Side-chain substitutions in an antibody Fv against an acetyltransferase

The site on this acetyltransferase poses a problem of mixed chemistry. Its helices, strands and loops place acidic and basic side chains beside amides and aromatic rings, so a binder must cover nonpolar surface while compensating polar groups for the water it displaces. All structures and binding outcomes here are computed predictions, not measurements.

The target sequence is: MDINIRELHTLEEWTQSFEVMKALRTNLSLESYLSLRQVMTQEGYQLFGLYAEGELVSLAGIRLCTNLYNGRHVFIYDLVTSPHHRSHGYGERLLTSIHEYGREQGAVLVALESGVARKDAHRFYEERMGYTRRSYSFRKEI

The starting Fv is: VH: QVQLVQSGAEVKKPGASVKVSCKAFGYTYTYYKIHWVRQAPGQGLEWVGWISMEEGKTNYAQKFQGRVTMTRDTSISTAYMELSRLRSDDTAVYYCARESIVDGPLPIWGQGTMVTVSS VL: DIQMTQSPSSVSASVGDRVTIACRASESVSYYLNWYQQRPGKAPQLLIYAASRLNSGVPSRFSGSGSGTDFTLTINSLQPEDFATYYCQQLNSSSTTFGGGTKLEIK

Computed backbone of the complex, before any changes:
Amino acid sequence: MDINIRELHTLEEWTQSFEVMKALRTNLSLESYLSLRQVMTQEGYQLFGLYAEGELVSLAGIRLCTNLYNGRHVFIYDLVTSPHHRSHGYGERLLTSIHEYGREQGAVLVALESGVARKDAHRFYEERMGYTRRSYSFRKEI
Amino acid sequence: QVQLVQSGAEVKKPGASVKVSCKAFGYTYTYYKIHWVRQAPGQGLEWVGWISMEEGKTNYAQKFQGRVTMTRDTSISTAYMELSRLRSDDTAVYYCARESIVDGPLPIWGQGTMVTVSS
Amino acid sequence: DIQMTQSPSSVSASVGDRVTIACRASESVSYYLNWYQQRPGKAPQLLIYAASRLNSGVPSRFSGSGSGTDFTLTINSLQPEDFATYYCQQLNSSSTTFGGGTKLEIK
């Protein structure tokens, strides 16, 4: 089985990734996705894709960050596997590779947020990937 | 800390074979490719090929097809490169390097193994 | 088969100078271009990946730019430790090619 993980840089690569990302961001339009790409990448967002036998099957959107309470770390904004390729461990494989990338770039931890109702995702992060719940995430529209 | 440690220097006669090892430290998984890159004295870097540690799949530079064999032993996190039918122009330092999962950079290099081919 | 051409092959400069090294690919490599530094007797070290991203621990006086076929490594305000040989590297779907190197020597 041929697995290849790489960063998506170009407009064409992002365009081709839209259907996989839409499985996670269900209200996203292609136009919004591509227009946000420029701002997001300028702010440090990186999009990684896992290809199995040449087909894009999983995405991770991340940022290398530094702040006072996590130090140098990776923050994961998006992690999604195509519904057509579920149950093959691609999400775990991609996330493990992101951990290694972070370590190569000086990160000392990886952080993310998961919706309070997403129990399957919580089990995945805690039981399969060794993450610890640390804090609540609060939001307010302004 | 992640580290690659290579076997020691070798002196060989033309026509012989050499096998260089590259042991990885500080890893808990095998989702890597190990590249081999050589450098003849006073010359630039020349890519020899790579091996996937998980699958054992290889890809060799055309120049080395038929003379190079790359293998690995995942139980001891070690990759090997064997070059046969050695010639004097195979004299070089042979490096192993680990590919990052991102865009094919080589962030981690072994210390190099000098292979000298002389009569 | 992608050919990588580096120029110049050597350059003499003084501490504090700004130096620019060019790398040209025979066909587009998009952003898949990396830069390495090699000090005498040492293994190469990754400086820049994806054309412009600084590898962890690399001083900010190093920068990379370009995409497609034309790429540049720039060193601002040279330091004594920067006198070394610099290589660019491309990859395609199955292989990789290094440039011929640029030796940076103290004037």
């Amino acid at each position: 089985m041929d697995i290849n993980i790489r960063e998506l840089h170009t407009l064409e690569e992002w365009t081709q990734s839209f259907e996989v990302m839409k499985a996670l961001r269900t209200n996203l339009s292609l136009e919004s996705y591509l227009s946000l790409r420029q701002v997001m990448t300028q702010e440090g967002y990186q999009l990684f894709g896992l290809y199995a036998e040449g087909e894009l099957v999983s995405l991770a959107g991340i940022r290398l960050c530094t702040n006072l309470y996590n130090g140098r770390h990776v923050f994961i904004y998006d992690l999604v596997t195509s519904p057509h390729h579920r149950s093959h461990g691609y999400g775990e494989r991609l996330l493990t590779s992101i951990h290694e990338y972070g370590r190569e770039q000086g990160a000392v931890l990886v952080a993310l947020e998961s919706g309070v109702a997403r129990k399957d995702a919580h089990r995945f992060y805690e039981e399969r990937m060794g993450y610890t719940r640390r804090s609540y995430s609060f939001r307010k529209e302004i | 800390q992640v580290q690659l440690v290579q076997s020691g220097a070798e002196v060989k006669k033309p026509g012989a074979s050499v096998k260089v090892s590259c042991k990885a430290f500080g890893y808990t998984y095998t989702y890597y490719k190990i590249h081999w890159v050589r450098q003849a004295p006073g010359q630039g870097l020349e890519w020899v090929g790579w091996i996937s540690m998980e699958e054992g799949k290889t890809n060799y530079a055309q120049k080395f097809q038929g003379r190079v064999t790359m293998t690995r032993d995942t139980s001891i996190s070690t990759a090997y490169m064997e070059l046969s039918r050695l010639r004097s122009d195979d004299t070089a330092v042979y490096y192993c390097a680990r590919e990052s999962i991102v865009d094919g950079p080589l962030p981690i290099w072994g210390q190099g193994t000098m292979v000298t081919v002389s009569s | 088969d992608i050919q990588m051409t580096q120029s110049p092959s050597s350059v003499s400069a003084s501490v504090g100078d700004r130096v620019t090294i060019a790398c040209r690919a025979s066909e587009s490599v998009s952003y898949y271009l990396n830069w390495y530094q090699q000090r005498p007797g040492k293994a190469p070290q990754l400086l820049i990946y994806a054309a412009s991203r600084l590898n962890s621990g690399v001083p900010s006086r190093f920068s990379g730019s370009g995409s497609g076929t034309d790429f540049t490594l720039t060193i601002n305000s040279l330091q004594p430790e920067d006198f070394a040989t610099y290589y660019c590297q491309q990859l395609n779907s199955s292989s990789t090619t290094f440039g011929g190197g640029t030796k940076l020597e103290i004037k």

Residues are numbered sequentially along each chain, not by an antibody convention. Each candidate is made from the best design so far, called the template, and compared with it.

The first candidate carries heavy-chain K57H, in CDR-H2, where the lysine only grazes target D2. In silico, the substitution should lower affinity for the target. The variant cannot be placed on the target with confidence, so its contacts offer no explanation. One possibility is that a mostly neutral histidine gives up a loose attraction to the aspartate.

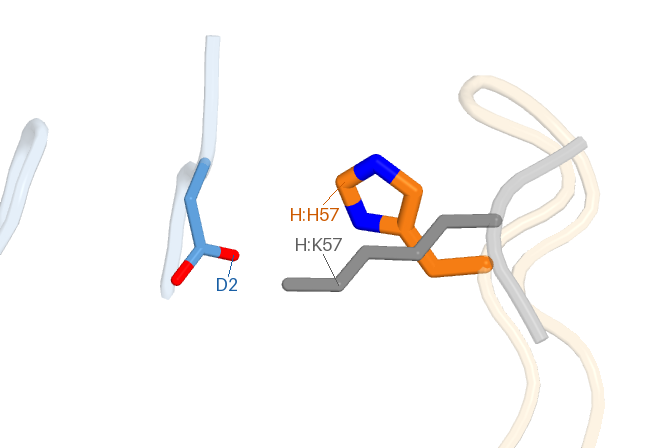
Heavy-chain K57H is shown near target D2, with the old side chain in gray, the new one in orange and the target in blue. Throughout, dashed lines are the polar contacts of just the one model drawn; the description keeps to bonds found in a majority of the models.

Consider light-chain R53T, which replaces a CDR-L2 arginine that forms a salt bridge with target E7 and rests against Q46. Predicted binding is far worse, and no reliable pose emerges. Threonine is short and uncharged, and presumably cannot replace the ion pair with this strand of the target. The starting design remains the template.

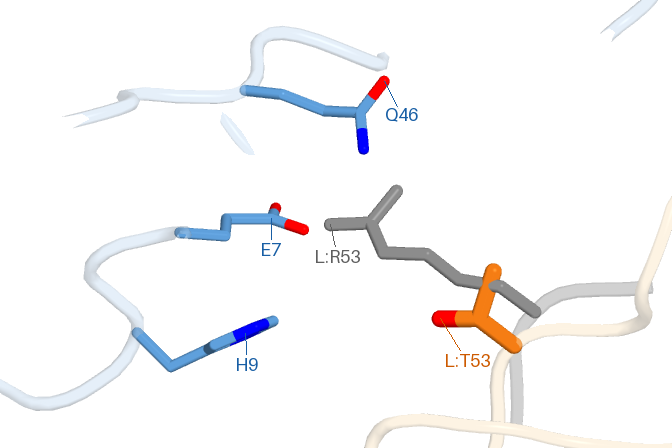
Light-chain R53T is shown with target E7, H9 and Q46.

Light-chain L91, in CDR-L3, has no persistent contact with the target. Given L91S, predicted binding rises. The serine makes a backbone hydrogen bond with target R6, while light-chain Y32 loses its hydrogen bond to target E13. Because the new bond involves the main chain, the smaller residue may help by letting the loop settle against the target strand. This candidate becomes the template.

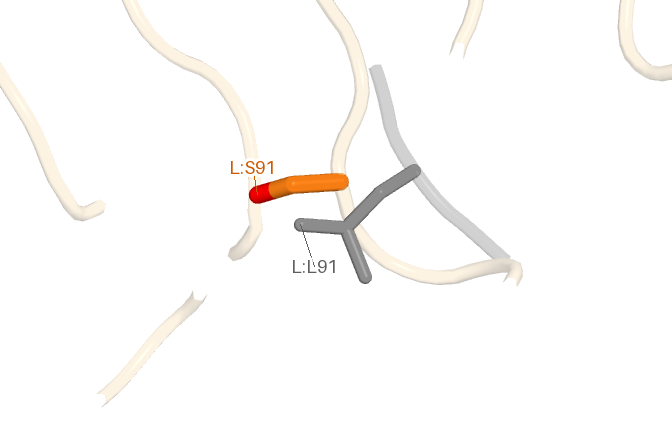
Light-chain L91S is shown, with no target residue near enough to draw.

The light-chain N55Q variant alters a CDR-L2 asparagine that hydrogen-bonds to target Q105. Its computed binding is on par with that of the template. The longer amide keeps that bond and reaches the backbone of target E104, but heavy-chain D103 loses a hydrogen bond to the backbone of target E7. Gain and loss may cancel, and the asparagine stays.

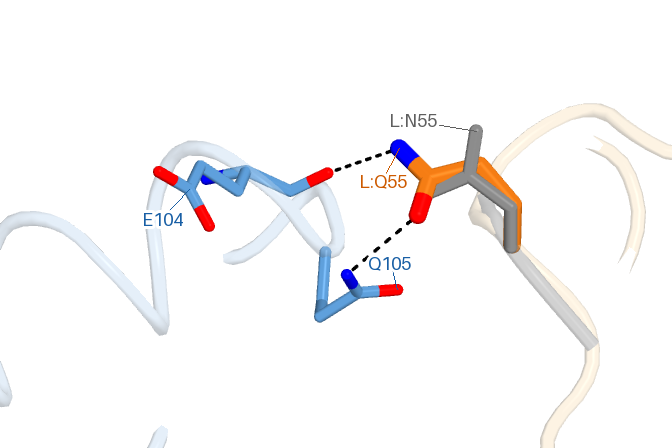
Light-chain N55Q is shown with target E104 and Q105.

The neighboring light-chain S56 lies against target Q105 and forms a backbone hydrogen bond with it. S56T is expected to leave the Fv binding about as tightly. Threonine preserves both interactions, and its extra methyl group appears to add little. The template is unchanged.

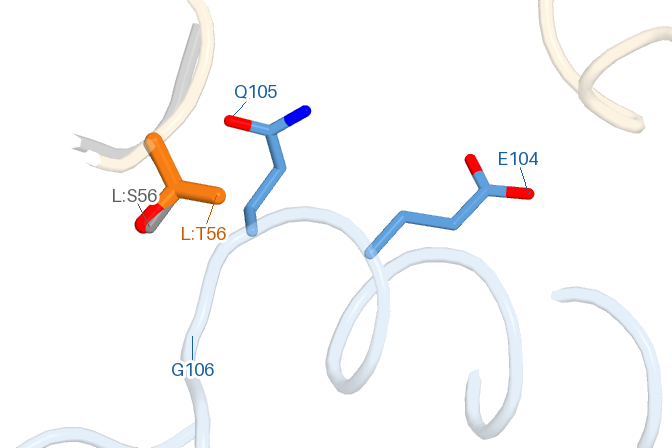
Light-chain S56T is shown with target E104, Q105 and G106.

Light-chain L54I exchanges a CDR-L2 leucine that only brushes target Q105 for its isomer. In the prediction, this candidate is hard to distinguish from the template. Isoleucine is just as peripheral, which probably explains why moving the branch point matters so little. The leucine is retained.

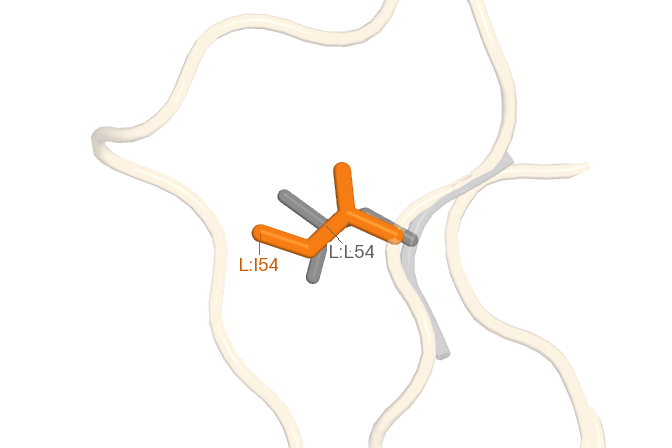
Light-chain L54I is shown, with no target residue within drawing distance.

Heavy-chain Y29L removes a CDR-H1 ring that lies on the helical target residue T96. In silico, it should not appreciably alter affinity. Leucine finds no lasting contact, but others appear: heavy-chain Y27 meets target R103, heavy-chain Y32 hydrogen-bonds to target E100, and heavy-chain E55 bonds to the backbone of target M1. These may offset the lost packing. The substitution is not carried forward.

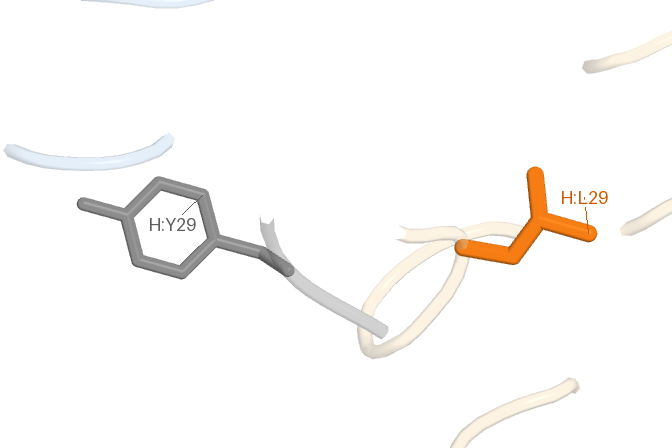
Heavy-chain Y29L is shown with the old binder laid onto the new pose and no target residue near enough to draw.

Consider next heavy-chain P107K, at a CDR-H3 proline in marginal contact with target E104. Modelled binding worsens. The lysine lies against E104 without forming a salt bridge. Around target Q105, light-chain Y49 gains a hydrogen bond, but light-chain N55 loses its own, and light-chain S56 loses both its backbone bond and its packing. Replacing the proline plausibly disturbs the hold of CDR-L2 on this part of the helix, at a cost the added charge does not repay. The template keeps its proline.

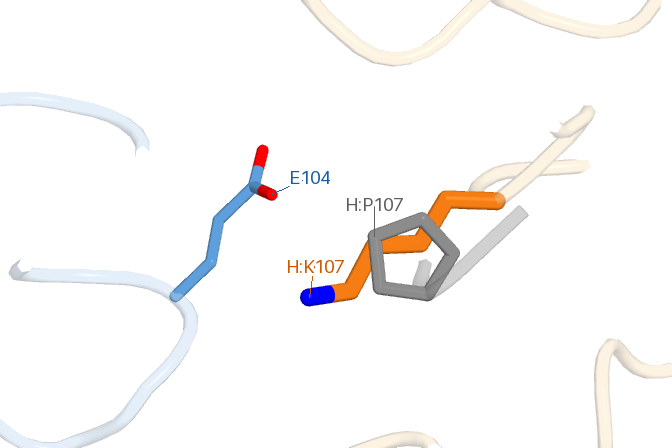
Heavy-chain P107K is shown beside target E104.

Light-chain R53Y returns to the arginine that pairs with target E7 and leans on Q46. With this substitution, predicted binding drops steeply. The pose is too uncertain for contacts to be assigned. Tyrosine offers bulk and a hydroxyl group yet fares as poorly as threonine, which suggests that the missing property is positive charge. The arginine stays.

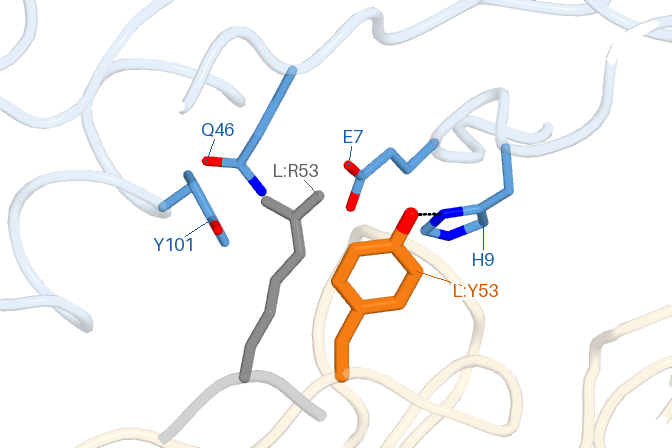
Light-chain R53Y is shown with target E7, H9, Q46 and Y101.

The next candidate combines heavy-chain E55N with light-chain S56L. The CDR-H2 glutamate scarcely reaches target M1, while the serine has its packing and backbone bond with target Q105. Computed binding is stronger than that of the template. The new asparagine hydrogen-bonds to the backbone of M1, and the leucine keeps both Q105 interactions while extending onto target G106. Either the added polar bond or the broader nonpolar cover could be responsible, and neither substitution is tested alone. Both enter the template.

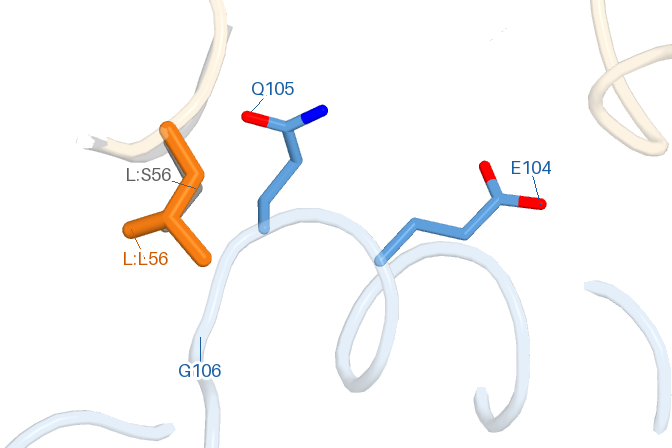
Light-chain S56L is shown with target E104, Q105 and G106.

Heavy-chain I101, in CDR-H3, sits against the target helix at S97, E100 and Y101. I101P is predicted to leave the Fv binding far more tightly. Proline touches the same residues, and a salt bridge that heavy-chain K57 makes with target D2 in the template is lost, so the contacts do not explain the gain. Since proline restricts the backbone, it may hold the loop in a shape that fits the helix. This candidate becomes the template.

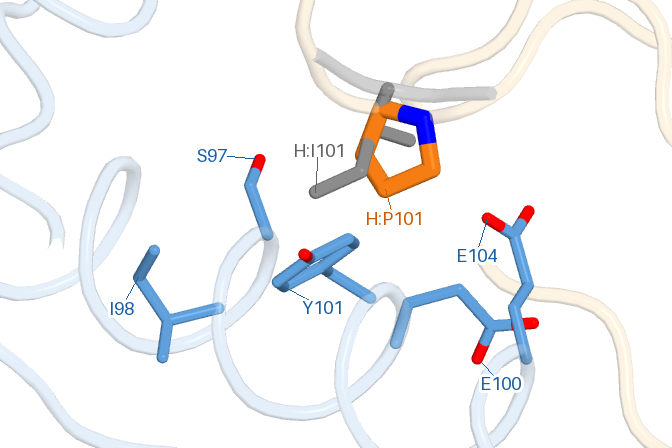
Heavy-chain I101P is shown with target S97, I98, E100, Y101 and E104.

Heavy-chain Y29F and heavy-chain N55P are made together. In the template, the tyrosine rests on target T96 and E100, and the asparagine now only skims target M1. Predicted binding is far looser. Phenylalanine holds no stable contact, and proline remains at the fringe of M1. Salt bridges disappear between heavy-chain E54 and target R93 and between heavy-chain R98 and target E100, as does the hydrogen bond from heavy-chain S100 to target E104.

In exchange, heavy-chain Y31 gains a backbone hydrogen bond with target R93, heavy-chain K33 bonds to target N4, and heavy-chain P101 touches target E104. These seem poor compensation for the ion pairs, although the damage cannot be assigned to either substitution. Neither is kept.

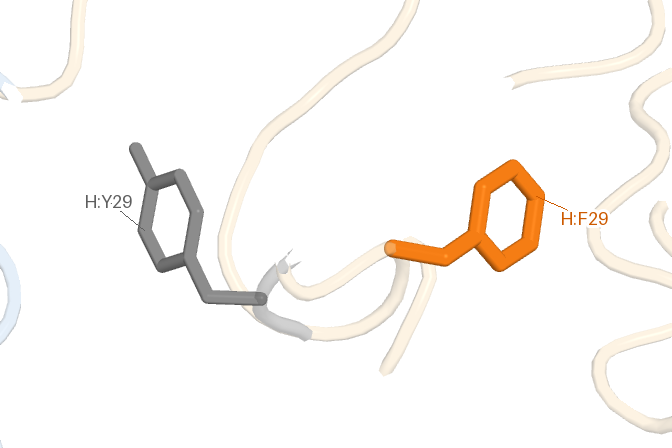
Heavy-chain Y29F is shown with the old binder superposed on the new pose and no target residue within drawing distance.

Light-chain R53L puts an aliphatic side chain in place of the arginine that engages target E7 and Q46. In silico, it should lower affinity. Leucine hardly reaches either residue. Heavy-chain D103 loses its bond to the backbone of target E7, though it also escapes the like charge of that residue and comes to rest on target N4. Heavy-chain K57 regains its salt bridge with target D2, and heavy-chain P101 meets target E104. As with threonine and tyrosine, loss of the ion pair with E7 is the likely cause, and the template stands.

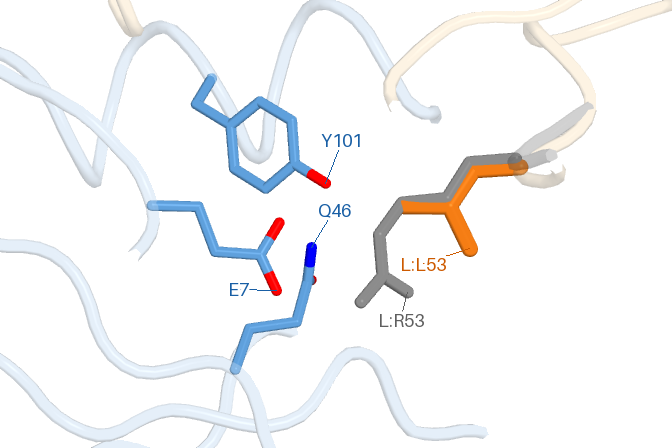
Light-chain R53L is shown with target E7, Q46 and Y101.

Consider light-chain S30N, at a CDR-L1 serine in slight contact with target E13. It leaves predicted binding essentially unchanged. Asparagine does hydrogen-bond to E13, but such a bond at the rim of an interface may be worth little more than the bonds to water it replaces. The serine is retained.

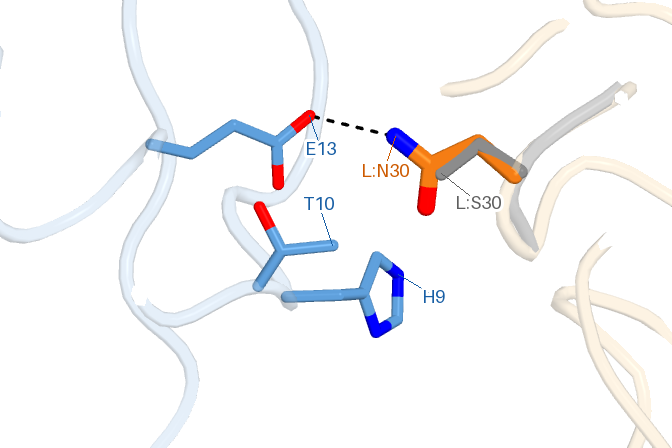
Light-chain S30N is shown with target H9, T10 and E13.

The best design overall carries heavy-chain E55N and I101P together with light-chain S56L and L91S. It is predicted to bind far better than the starting Fv, and its interface is modelled with confidence.

Its sequence is: VH: QVQLVQSGAEVKKPGASVKVSCKAFGYTYTYYKIHWVRQAPGQGLEWVGWISMENGKTNYAQKFQGRVTMTRDTSISTAYMELSRLRSDDTAVYYCARESPVDGPLPIWGQGTMVTVSS VL: DIQMTQSPSSVSASVGDRVTIACRASESVSYYLNWYQQRPGKAPQLLIYAASRLNLGVPSRFSGSGSGTDFTLTINSLQPEDFATYYCQQSNSSSTTFGGGTKLEIK

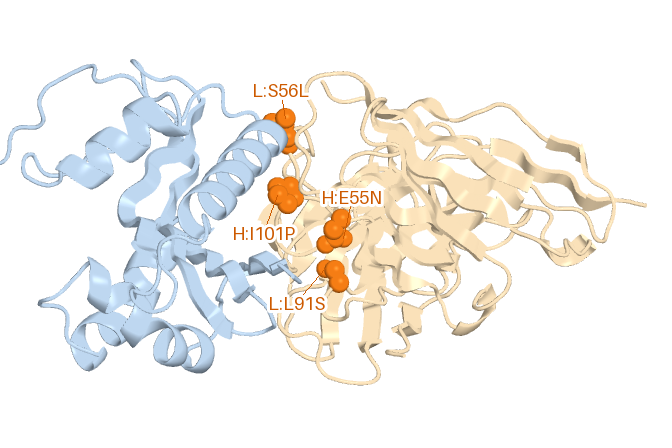
The final complex is shown with the target in pale blue, the binder in pale orange and the side chains that differ from the start as orange spheres.

The predictions favor a binder that pairs the charges of this site and packs closely between them. The clearest preference is for arginine at light-chain 53, opposite target E7, where small polar, aromatic and aliphatic replacements all lower computed binding. Along the helix, the favored design pairs the acidic heavy-chain E54 with target R93 and the basic heavy-chain R98 with target E100 and E104, supported by a hydrogen bond from heavy-chain S100. Proline is strongly preferred to isoleucine at heavy-chain 101. Heavy-chain V102 and light-chain Y49 supply nonpolar and aromatic cover for target Y101, although neither is varied here.

Elsewhere, the predictions favor a small serine at light-chain 91 near target R6 and an amide at light-chain 55 for target Q105. Leucine at light-chain 56 and asparagine at heavy-chain 55 are supported only as a pair. They disfavor histidine at heavy-chain 57, lysine at heavy-chain 107, and heavy-chain Y29F combined with N55P. An extra peripheral hydrogen bond need not improve predicted binding, and new contacts are best avoided when they come at the expense of the salt bridges or the hold on target Q105.